Interviewer: The target is a 3'-5' exoribonuclease Rv2179c-like domain-containing protein, with this sequence: MSDDNTMDSVMIDLETMATGPNAGVIQVGAIPFNSRTGLVKPDLFEVDVDLHSALMLGGEVDASTVQFWRDLGGLQPKRPPKAMRSALTDLARWLGKYPDLKRVWAQGPSFDVAILEGYYRRAGIPIPWGYSMPRDTRTVYDLAKERGWSKPEGTQAVHTSLEDCRRQIICLMSALNVLRGNPEGEPKIG

The starting design is a 93-residue minibinder: MKEELKEMIKKVLENPELRQEMYEFFKENLEKIKELSQEDIKEVKEELSEEFGLSLKEIVEVLVGLMLRGYMKFGFDFEDVAKIMILIINIFS

Here is the predicted structure of the unmutated complex.
């Protein structure tokens, strides 16, 4: 019924300098995918954000998060950063390529999605998704775990937005397969 | 050290292009700045906030942003930048 090539979903992941709802953002990653098939198109989104510009739009930094990055040996390799306003408009324009988008996924959208929505509002830019589109991968994981699912090997966060989006899609699709039934087949009757 | 800290921050709030000078100042004086009394720190905070019409949060945001930009664009060492950012956050919190 629906087109197997339709990008109905996007996975979003942020790297930040704080853990609260107004966290300063340093990286935004997004990957469009089909939530039925797991198909991902090669048109991927990742932008590095100039932290100062995020702070000027109400972003925050906390010492424990700075210590986290220090313990990791620094921030991940990146491209020249953009102003936060440019990152927001670029993301909105990029999402506009996918007119069939129905869901905005995050591992904890009360963090990643809510933070972006705050930046959109403070910047005066329309939020590029509907208020009912955010979805939490963790809820899907919890349900799948009741059926014996566990996260696939090699999907632990590496703290770069685009790669973490990939890993989250792998986890989500694996969990959805379990919830949608056994791909090896159903028990035989007779 | 109080007066030197105050003057370094004033310079950089007026001219962010002095980020290298700020970076070297904080690197060289990190332990001395940690040893400032709470009364000295309070005086620095009040004078800077009043002079520039900025909240303490806004001052932190400018200074921390400059240090991370120093790492990202100007080759500042991240270990040093992180120590300076943590110090600034803790002083002005």

How does it sit?

Designer: It presents helices 4 and 5. On helix 4, V64, L68 and Y71 meet the target's nonpolar V61, L51 and L75. On helix 5, F78 through I89 lie along the target's helix bearing V66 and R70. Every structure and effect on binding here is a computer model's prediction, with nothing measured.

Interviewer: Each round mutates the parent, the best design so far. What does Y71→L do?

Designer: Predicted affinity decreases. The tyrosine rests against the target's L75, whereas the leucine variant cannot be placed with confidence. The ring or its hydroxyl may be needed, so Y71 stays.

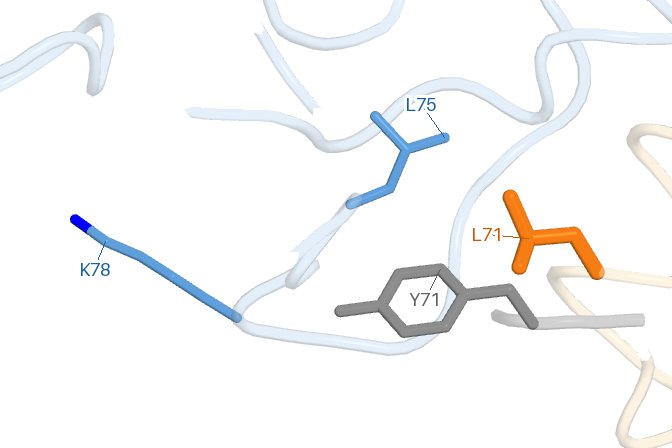
Y71→L, with the old side chain gray, the new one orange, and target residues L75 and K78 blue. Only one of the repeated predictions is pictured each time, with dashes for its possible hydrogen bonds; some don't hold up in repeat predictions, and the text doesn't count them.

Interviewer: And K73→F, on helix 4?

Designer: Predicted binding is about the same, and the parent stands. Lysine has no consistent partner, while phenylalanine reaches P81 in a target loop, a new contact that brings no clear benefit.

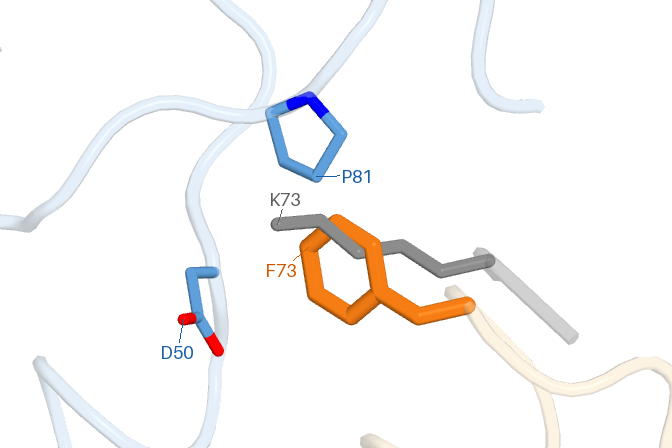
K73→F with target residues D50 and P81.

Interviewer: What about A82→V, on helix 5?

Designer: That variant is less likely to bind, by the model, and is dropped. Alanine sits against the target's R70; with valine, the binding arrangement becomes uncertain. There may be too little room for a branched side chain.

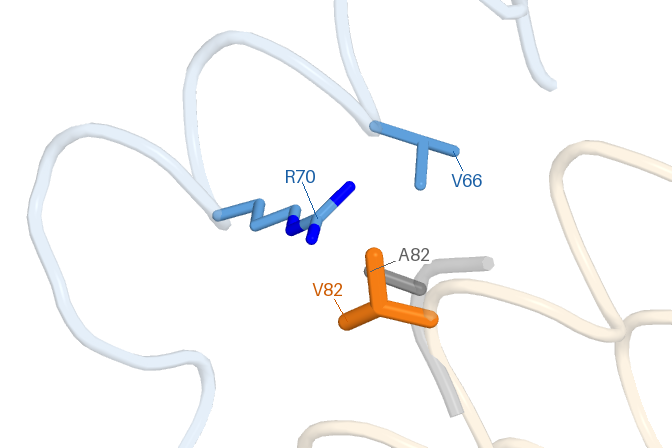
A82→V with target residues V66 and R70.

Interviewer: How does V64→I fare?

Designer: Predicted affinity hardly moves, so valine remains. It nestles against the target's V61, while the larger isoleucine only grazes V61 and L55. The binder's L68 also loses contact with the target's L75.

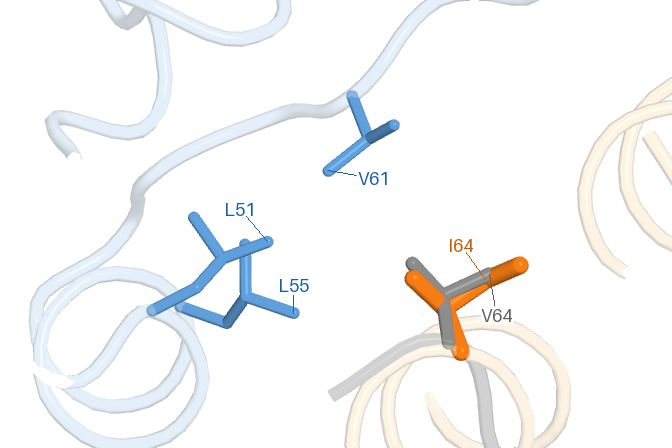
V64→I with target residues L51, L55 and V61.

Interviewer: And M85→L, on helix 5?

Designer: Predicted binding is essentially unchanged. Both side chains lie against the target's V66, suggesting that either supplies enough nonpolar surface. The parent keeps methionine.

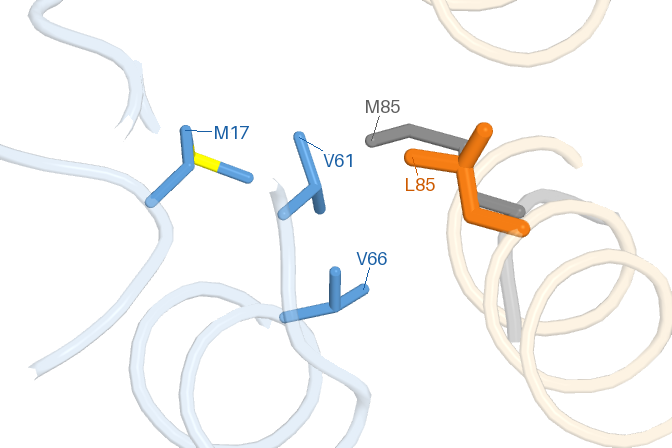
M85→L with target residues M17, V61 and V66.

Interviewer: What happens with R69→H, on helix 4?

Designer: The model finds it about as likely to bind. Arginine's salt bridge to D50, in a target loop, gives way to a hydrogen bond from histidine. Either polar pairing appears adequate, and R69 stays.

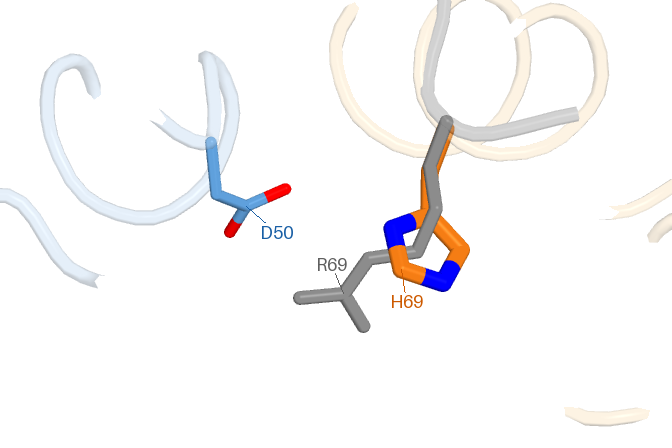
R69→H with target residue D50.

Interviewer: What about K73→V?

Designer: Predicted affinity rises sharply, making this the new parent. Valine meets the target's P81 where lysine has no lasting contact, although the binder's K57 stops touching the target's E60. A compact nonpolar group plausibly suits the proline ring. Since phenylalanine also reaches it without a gain, shape seems to matter as well as hydrophobicity.

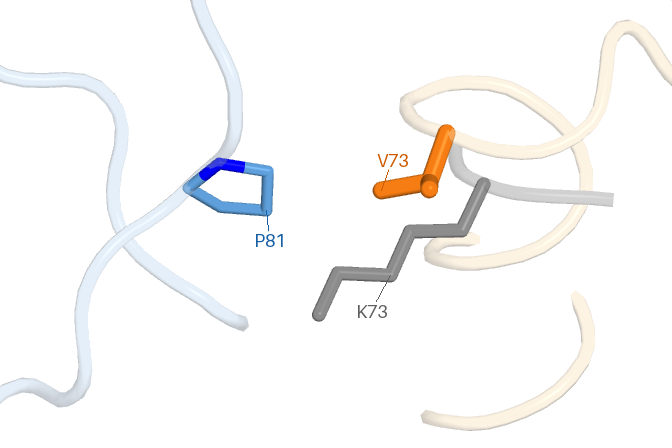
K73→V with target residue P81.

Interviewer: And E79→K, on helix 5?

Designer: Predicted binding is greatly reduced, so E79 is retained. Glutamate lies against the target's R70 and forms a salt bridge with it; the lysine variant has no reliable placement. Reversing the charge probably turns attraction into repulsion, especially with the binder's K83 already near that arginine.

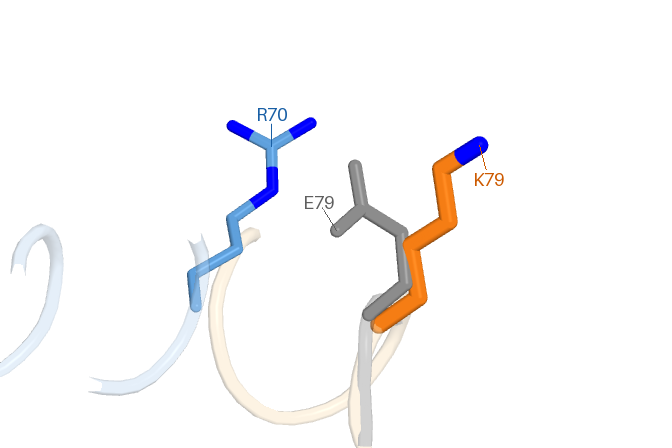
E79→K with target residue R70.

Interviewer: What does E61→D do, on helix 4?

Designer: Predicted affinity increases, and D61 joins V73 in the parent. Both acids touch the target's L55, so the new contacts lie elsewhere: the binder's K57 hydrogen-bonds to the backbone of the target's G59, and the binder's L68 reaches the target's M17. The helix may be settling a little differently.

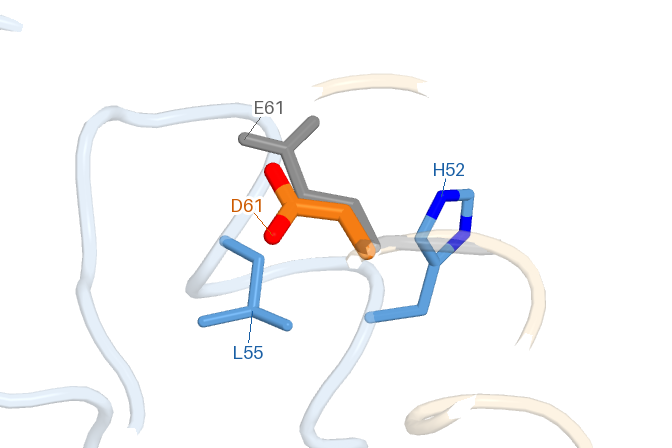
E61→D with target residues H52 and L55.

Interviewer: How about L68→P?

Designer: Predicted affinity falls steeply, and the mutation is discarded. Leucine touches the target's M17, L51 and L75, but with proline the model cannot settle on a complex. Proline lacks the backbone hydrogen that a helix uses for bonding, so it probably distorts helix 4 while removing nonpolar contact.

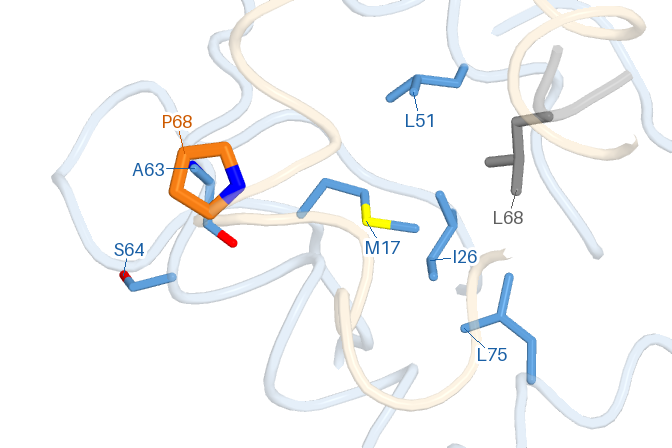
L68→P, overlaid on the parent's pose, with target residues including M17, I26, L51 and L75.

Interviewer: And M85→S?

Designer: By the model, it is far less likely to bind, so methionine stays. Serine only brushes the target's V66, which methionine covers. Elsewhere, the binder's M72 gains the target's P81, while the binder's L68 loses the target's L75. Serine is probably too small and polar for this spot.

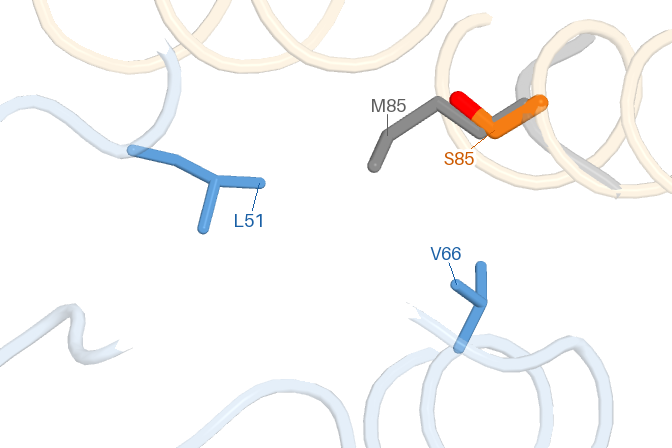
M85→S with target residues L51 and V66.

Interviewer: What comes of L68→Y?

Designer: Predicted binding is improved, and Y68 is carried forward. On the target, tyrosine keeps leucine's contacts with M17 and L51 and trades L75 for I26, in a strand. The binder's F78 also picks up the target's G73. The larger ring may fill this nonpolar patch more fully while still fitting a helix.

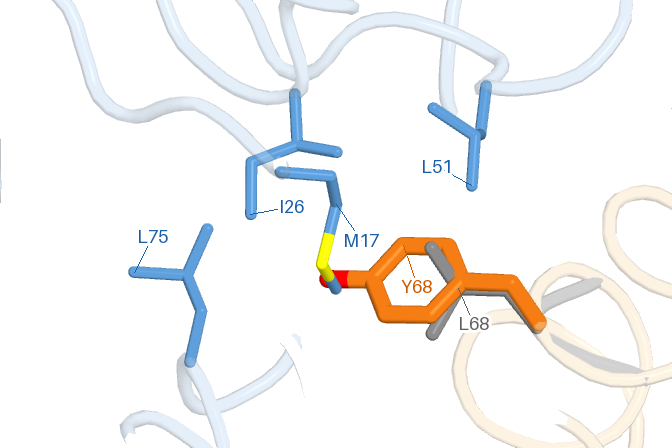
L68→Y with target residues M17, I26, L51 and L75.

Interviewer: And D61→M?

Designer: Predicted affinity stays roughly level, so D61 remains. Methionine keeps the target's L55 and adds its E60 and V61, while the binder's V62 reaches the target's M56. The binder's K57 swaps its hydrogen bond to the target's G59 for a salt bridge with the neighbouring E60. These extra contacts bring no net gain, but position 61 apparently need not be short or acidic.

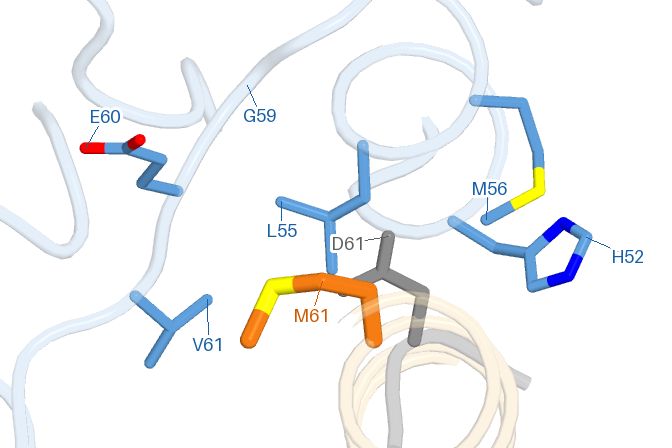
D61→M with target residues including L55, M56, G59, E60 and V61.

Interviewer: How does A82→Q fare?

Designer: There is a large decrease in predicted affinity, and alanine is kept. Both residues touch the target's R70, so the contacts alone don't explain it. Taken with the valine result, it suggests a tight space.

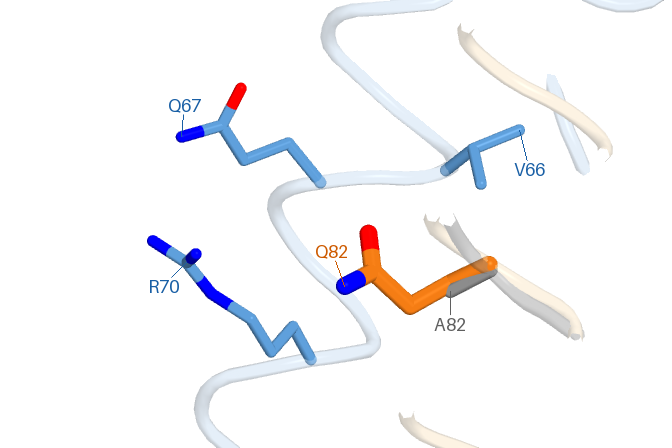
A82→Q with target residues V66, Q67 and R70.

Interviewer: What about M85→Q?

Designer: Predicted binding is much reduced, leaving the parent as it is. Glutamine loses methionine's hold on the target's V66 and finds no stable substitute, and the binder's I86 loses the target's A63. Glutamine is close to methionine in size, so with leucine tolerated and serine disfavored, polarity is the likely problem.

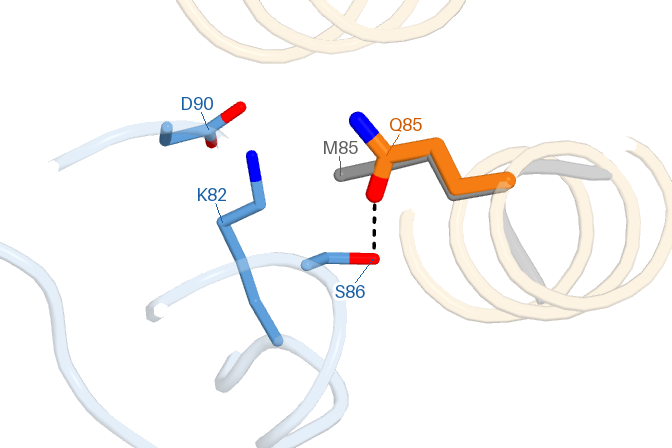
M85→Q, with the parent overlaid on the variant's pose, and target residues K82, S86 and D90.

Interviewer: Which design comes out best overall?

Designer: The one carrying E61→D, L68→Y and K73→V. Its interface is modelled with confidence, and its predicted binding is greatly improved over the start.

Its sequence is: MKEELKEMIKKVLENPELRQEMYEFFKENLEKIKELSQEDIKEVKEELSEEFGLSLKEIVDVLVGLMYRGYMVFGFDFEDVAKIMILIINIFS

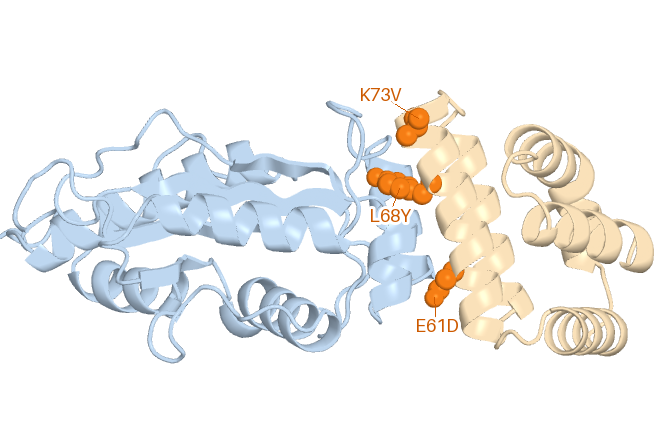
The final complex, with the target pale blue, the binder pale orange, and side chains that differ from the start as orange spheres.

Interviewer: So what does this target want from a binder?

Designer: The predictions favor a largely nonpolar face across two helices, with side chains sized to each site. On helix 4, that means tyrosine at 68 for the target's M17, I26 and L51, tyrosine at 71 for its L75 and P77, and a compact valine at 73 for its P81. In the final model, Y71 also hydrogen-bonds to the backbone of the target's L75. Aspartate or methionine serves at 61, beside the target's L55.

On helix 5, they favor a small alanine at 82 against the target's R70, and methionine or leucine at 85 against its V66. The binder's F78, I86 and I89 extend that face, though no round tests them. The target's charges suit complementary partners: glutamate at 79 for R70, and arginine or histidine at 69 for D50.

The predictions argue against proline at 68, leucine at 71, a positive charge at 79, extra bulk at 82 and polar side chains at 85.